Interviewer: How does a small protein grip a mostly helical surface crowded with acidic side chains, with little that is oily to hold? That is the problem posed by this site on an ABM domain-containing protein from Candidatus Dormibacteraeota bacterium.

The target is: MGMPEFARLSTFDVAPDRTDDAVAFFNRTDLRDVAEAGGFRRGFWLLDRATGKGAELVIFESKTALDSAEGEEADARSHAAEAGVKLSAEQFYEVVAEGRPSGEPTPAR

The starting minibinder is: SDEELKAEMRQTMGEIRALQREPGGDEERIEELIARLRELMDEAARLGHTERVRVVAFFLQNL

This is the structural model for those sequences.
Amino acid sequence: MGMPEFARLSTFDVAPDRTDDAVAFFNRTDLRDVAEAGGFRRGFWLLDRATGKGAELVIFESKTALDSAEGEEADARSHAAEAGVKLSAEQFYEVVAEGRPSGEPTPAR
Amino acid sequence: SDEELKAEMRQTMGEIRALQREPGGDEERIEELIARLRELMDEAARLGHTERVRVVAFFLQNL
């Protein structure tokens, strides 16, 4: 009965000689900034080091939560650029399905 | 205060981004918010808030 979760998918490019800087930024700064946004649920920062192409998938508890986080995202983009991360595209989606290993979720694993 | 200025800049940038996503976007409202954001940037510059100015300038360059 809850509101559907919503996602922002951002694709980006990193110059080959900046991939360590970008990864450090993702692990140290970007995670912290995104987690401060209300309603953040989970996120994945993905990088193909051979090509420098990557993606950020962040999921919020609702579309309202995602919309409320847009100011924080604007801040983060300036800092990402300083770390060598150049945004190439951005799309927004409702989360309609999610897979987990080993069958049905259970309360006690 | 510094925190109030930073918060208003963030909120204004967020509103612009949200409106840009709306079907049939409100270009007049977006222009009003951009003008407000430029006013806030001028205030930040006068107060010596260099990092805030850089963040907003980057945002405006990438609209």
């Amino acid at each position: 009965m809850g509101m559907p979760e919503f996602a922002r998918l951002s694709t980006f490019d990193v110059a080959p000689d900046r991939t360590d800087d970008a990864v450090a930024f993702f692990n140290r700064t970007d995670l912290r900034d995104v987690a401060e946004a209300g309603g953040f649920r989970r996120g994945f920062w993905l990088l193909d080091r051979a090509t420098g192409k990557g993606a950020e998938l962040v999921i919020f508890e609702s579309k309202t939560a995602l919309d409320s986080a847009e100011g924080e995202e604007a801040d983060a983009r300036s800092h990402a650029a300083e770390a060598g991360v150049k945004l190439s595209a951005e799309q927004f989606y409702e989360v309609v399905a999610e897979g987990r290993p080993s069958g049905e979720p259970t309360p006690a694993r | 205060s510094d925190e109030e200025l930073k918060a208003e800049m963030r909120q204004t940038m967020g509103e612009i981004r949200a409106l840009q996503r709306e079907p049939g976007g409100d270009e007049e409202r977006i222009e009003e918010l951009i003008a407000r954001l430029r006013e806030l940037m001028d205030e930040a510059a006068r107060l010596g808030h260099t990092e805030r100015v850089r963040v907003v300038a980057f945002f405006l360059q990438n609209l």

Designer: The binder begins by laying its first and third helices against the site. All structures and binding outcomes here are computed predictions, not measurements.

Interviewer: What comes of R17K in helix 1 with F58Y in helix 3?

Designer: By the model, this mutant is less likely to bind. Originally, R17 forms salt bridges with target E70 and E90, while F58 rests against target R77, S78 and A81. The mutant cannot be placed reliably, so its contacts offer no explanation.

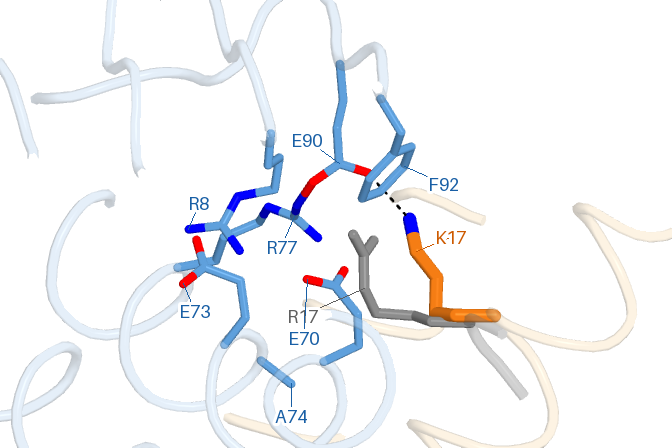
R17K near target E70 and E90, with the old side chain gray, the new one orange and target residues blue. Each close-up shows one of several predicted models, with close polar atoms joined by dashes; the description keeps to bonds found in a majority of the models.

Interviewer: And R17K paired with V55I?

Designer: Binding is again predicted to be less likely, so the starting design stays. V55, in helix 3, lies against target D75 and S78. Isoleucine adds a carbon, but with no dependable pose I cannot blame either substitution.

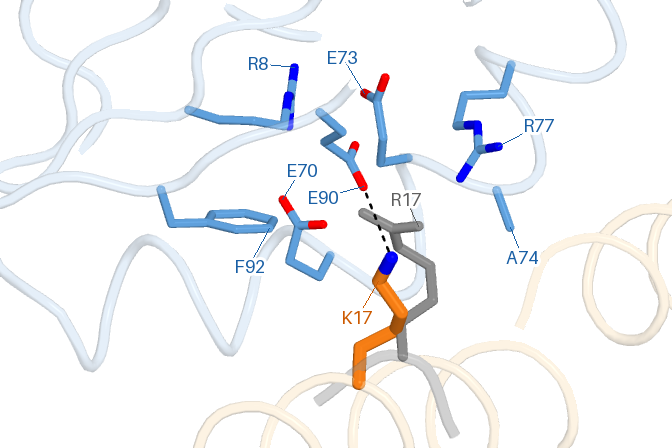
R17K beside target E70, R77 and E90.

Interviewer: What about R10K and V55K?

Designer: The model finds that far less likely to bind. R10, in helix 1, pairs with target D75. Lysine keeps that charge with less reach, and at 55 it replaces a nonpolar contact with a charge. Either might hurt; the new arrangement is uncertain.

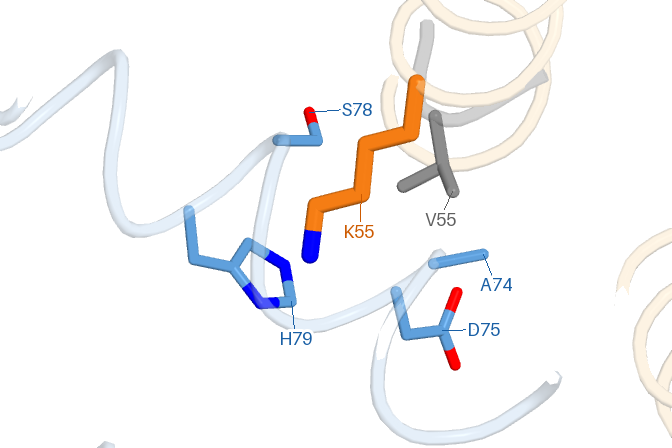
V55K overlaid on the earlier pose, near target D75 and S78.

Interviewer: Suppose R17K comes with A18I?

Designer: This mutant is far more likely to bind, by the model, and becomes the best design so far. A18 has no steady contact, whereas I18 reaches target D67. K17 keeps the bridges to target E70 and E90 and trades contact with A74 for R77. The larger side chain at 18 plausibly fills a gap, though it is not tested alone.

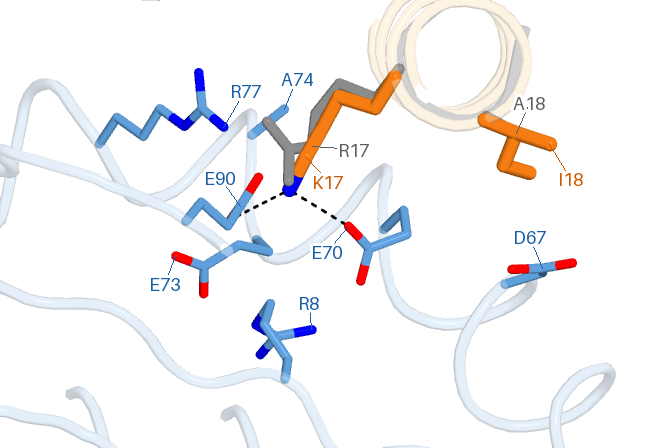
R17K and A18I with target D67, E70, R77 and E90.

Interviewer: On that design, what do E8A, V55I and F58Y do?

Designer: They make binding more likely in the model, and all carry forward. Binder position 8 has no steady contact either way. I55 still meets target D75, and Y58 keeps target R77, S78 and A81, so these contacts hardly explain the gain. V55I and F58Y each appear in an earlier loss, which suggests that context matters.

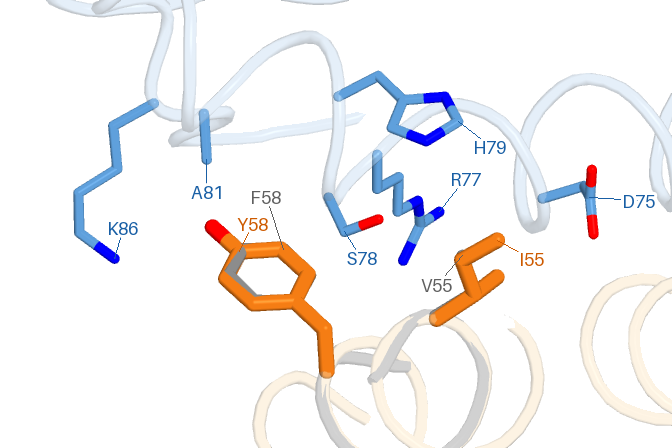
F58Y and V55I against target D75, R77, S78 and A81.

Interviewer: How about G14N with E51N?

Designer: Far less likely to bind, the model says, with no settled pose. G14 grazes target E70 and G71, so a side chain there may crowd the helices. E51 hydrogen-bonds to target H79, which the shorter asparagine might miss.

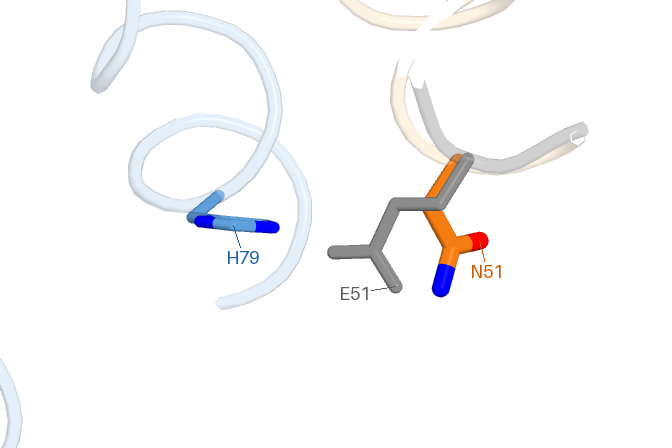
E51N overlaid on the earlier pose, beside target H79.

Interviewer: And R21Y, R52T and I55Y?

Designer: Predicted binding becomes far less likely. R21 bridges to target D67 and leans on F92, while R52 bridges to target D75. Both charges go, and a bulky ring replaces I55 beside that same aspartate. Without a reliable pose, the causes stay tangled.

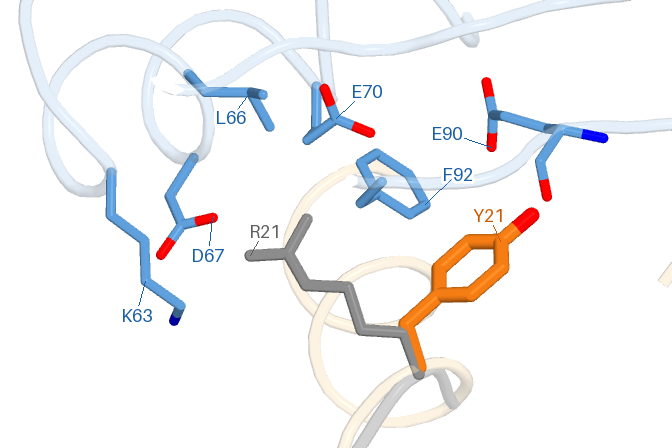
R21Y overlaid on the earlier pose, near target K63, D67 and F92.

Interviewer: What happens with I18H and F59V?

Designer: The model rates this far less likely to bind and cannot place it firmly. I18 contacts target D67, and F59, in helix 3, covers target A74 and R77. A polar ring and a smaller side chain could each spoil that packing.

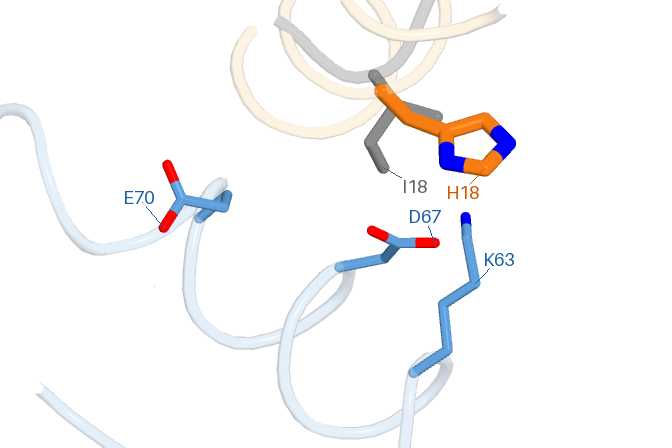
I18H near target K63, D67 and E70.

Interviewer: Take G14W, K17H and R21M together.

Designer: That mutant is far less likely to bind, by the model, and its pose is unresolved. K17 now bridges to target E70, E73 and E90, and R21 to target D67. Their replacements are largely uncharged, and tryptophan may not fit where glycine sits.

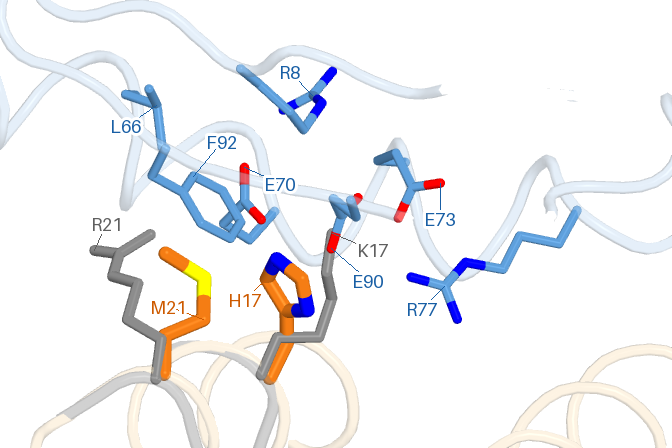
K17H and R21M overlaid on the earlier pose, with target E70, E73, E90 and F92.

Interviewer: What of E51D and Y58N?

Designer: Binding comes out far less likely in the prediction, with no trustworthy placement. Both side chains shrink, so aspartate may fall short of target H79, and asparagine lacks the ring that spans target R77, S78 and A81.

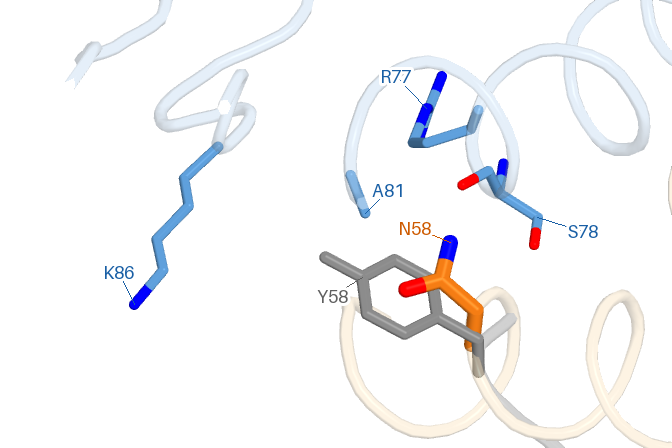
Y58N beside target R77, S78 and A81.

Interviewer: And R10F, R21V and E51G?

Designer: This too is far less likely to bind, by the model. The substitutions remove the groups that bridge to target D75 and D67 and hydrogen-bond to H79. That combined loss is a plausible cause, though no clear pose emerges.

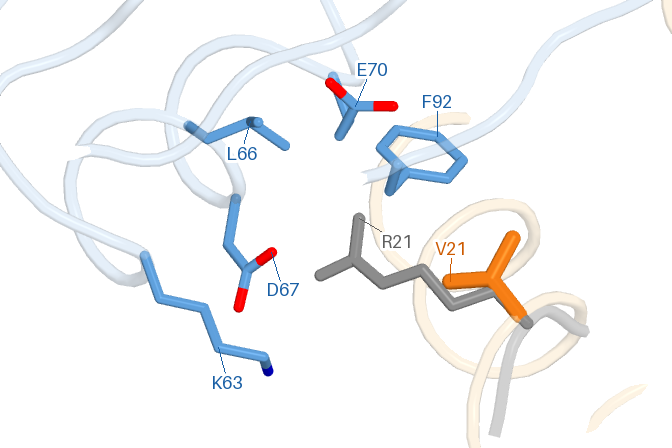
R21V overlaid on the earlier pose, near target D67 and F92.

Interviewer: What if K6I accompanies the reversal Y58F?

Designer: The model judges it less likely to bind, so the best design so far stands. K6, in helix 1, only brushes target D75, and I6 has no steady contact. F58 meets the same target residues as tyrosine. The lost charge or hydroxyl may matter, but the contacts do not decide it.

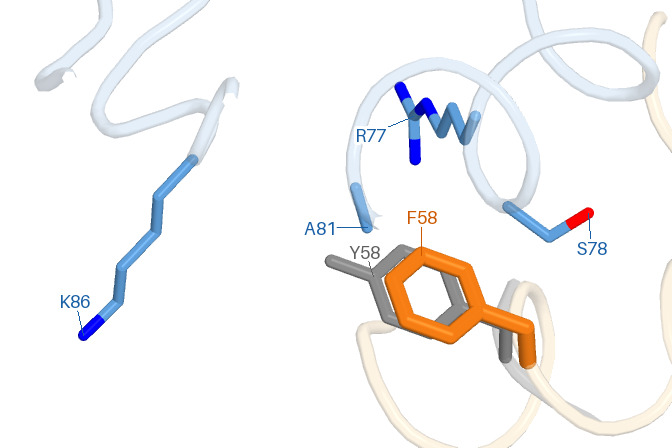
Y58F with target R77, S78, A81 and K86.

Interviewer: How do R10I and E22D fare?

Designer: The mutant is more likely to bind, by the model, and becomes the best design so far. I10 gives up the salt bridge to target D75 but lies against G71, E72 and D75. In the binder's loop, D22 loses the bridge E22 makes to target K63. Packing may outweigh these ion pairs, but neither substitution is isolated.

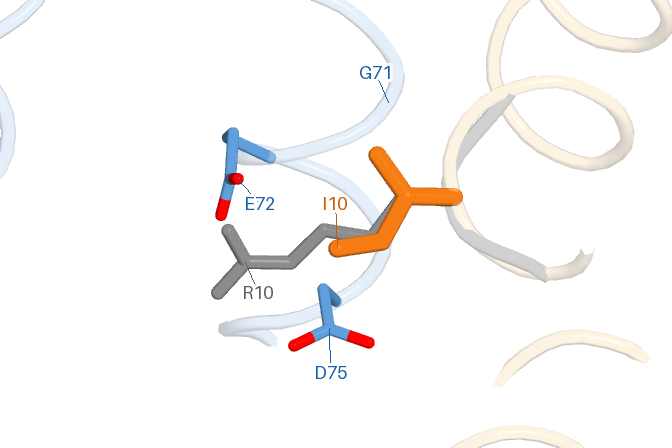
R10I against target G71, E72 and D75.

Interviewer: Then R54H with I55N?

Designer: It is about as likely to bind in the model, and is not kept. Binder position 54 stays marginal, skimming target S78 and now E82. N55 still touches target D75 and adds hydrogen bonds to its backbone and to S78, perhaps offsetting the lost nonpolar surface.

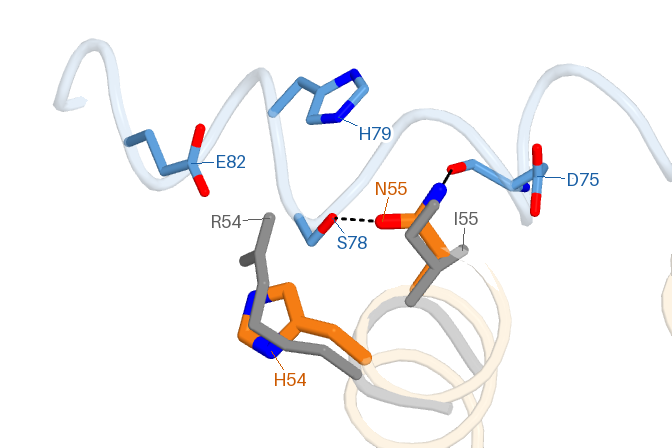
I55N and R54H near target D75, S78 and E82.

Interviewer: And M13N with I55L?

Designer: The prediction makes binding far less likely and leaves the pose in doubt. M13, in helix 1, covers target A74 and D75, where a short polar side chain may leave a hollow. Leucine's different branching could also fit poorly against target D75.

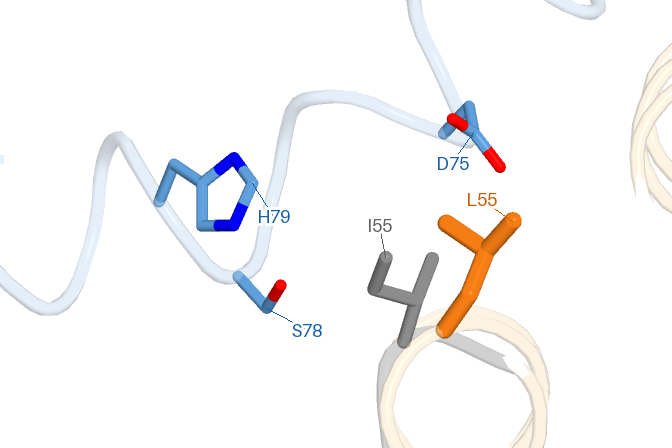
I55L overlaid on the earlier pose, near target D75, S78 and H79.

Interviewer: What follows from K17L, I18V and E32Q?

Designer: A mutant less likely to bind, by the model. L17 still touches target E70 but loses the bridges to E70, E73 and E90, a plausible cost. V18 keeps target D67 and adds E70. Position 32, in binder helix 2, has no steady contact before or after.

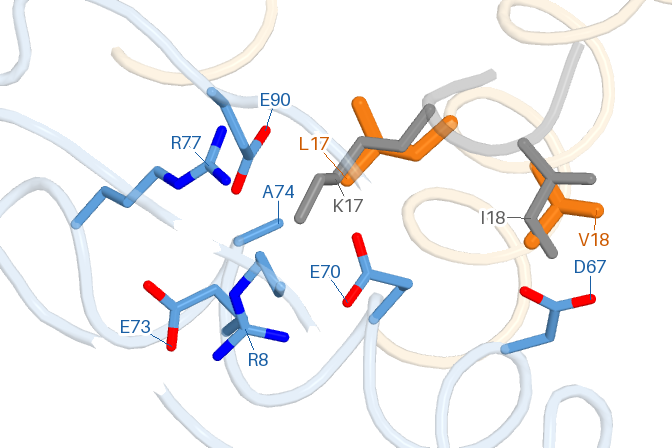
K17L and I18V with target D67, E70, E73 and E90.

Interviewer: How about E51I and Y58F?

Designer: Modelled binding is less likely. I51 loses the hydrogen bond to target H79, and binder K17 loses its bridge to target E73, while F58 keeps the ring's contacts. Both mutants that restore phenylalanine lose ground, though each carries another substitution.

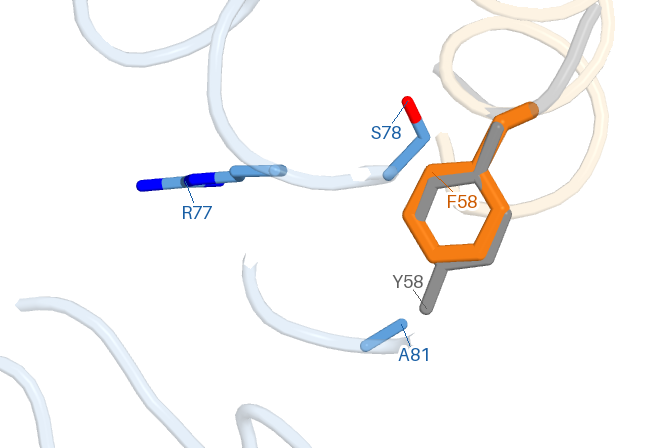
Y58F beside target R77, S78 and A81.

Interviewer: And R21F with Y58W?

Designer: Far less likely to bind, according to the model, which finds no convincing pose. Phenylalanine cannot replace the bridge from R21 to target D67, and tryptophan may be too broad for the patch at target R77, S78 and A81.

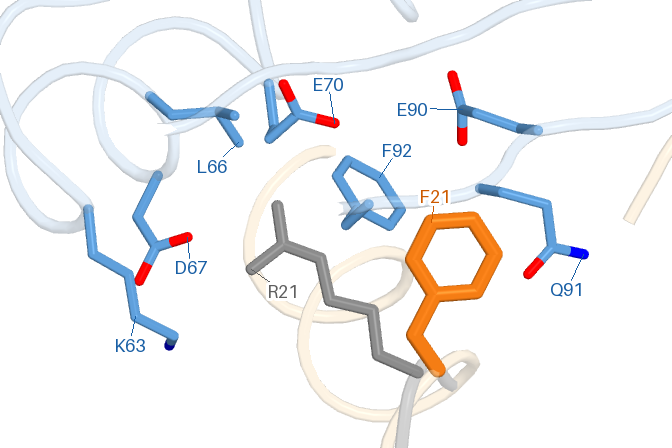
R21F overlaid on the earlier pose, near target D67 and F92.

Interviewer: Which design comes out best overall?

Designer: The one carrying E8A, R10I, R17K, A18I, E22D, V55I and F58Y. By the model, it is far more likely to bind than the start, with a confidently predicted interface.

Its sequence is: SDEELKAAMIQTMGEIKILQRDPGGDEERIEELIARLRELMDEAARLGHTERVRIVAYFLQNL

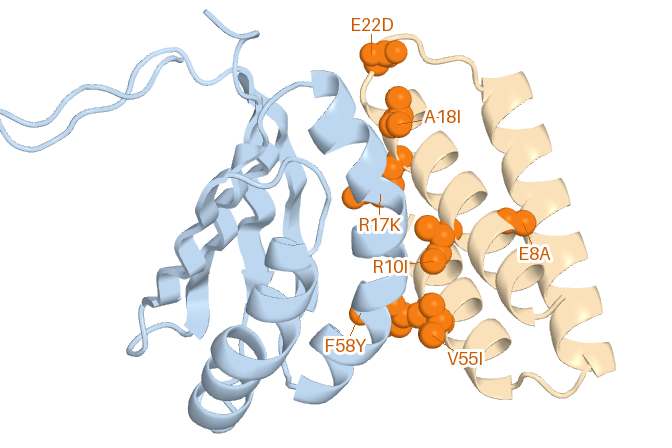
The final complex, with the target pale blue, the binder pale orange and side chains that differ from the start as orange spheres.

Interviewer: So what does this target want from a binder?

Designer: The substitutions come in groups, so the lessons are inferences. The predictions favor positive charge facing the target's acids: binder K17 at E70, E73 and E90, binder R21 at D67, and binder R52 at D75. They also favor nonpolar packing along helix 1, with I10 over target G71 and E72, M13 over target A74, and I18 against target D67. Even acidic side chains offer carbon to rest against.

On helix 3, they favor E51 reaching target H79, tyrosine at 58 across target R77, S78 and A81, and F59 on target A74. Binder position 55 suits isoleucine, with asparagine tolerated alongside R54H. They disfavor combinations that remove the charge at 17 or 21, enlarge G14, replace E51, or shrink the side chains at 13, 58 or 59.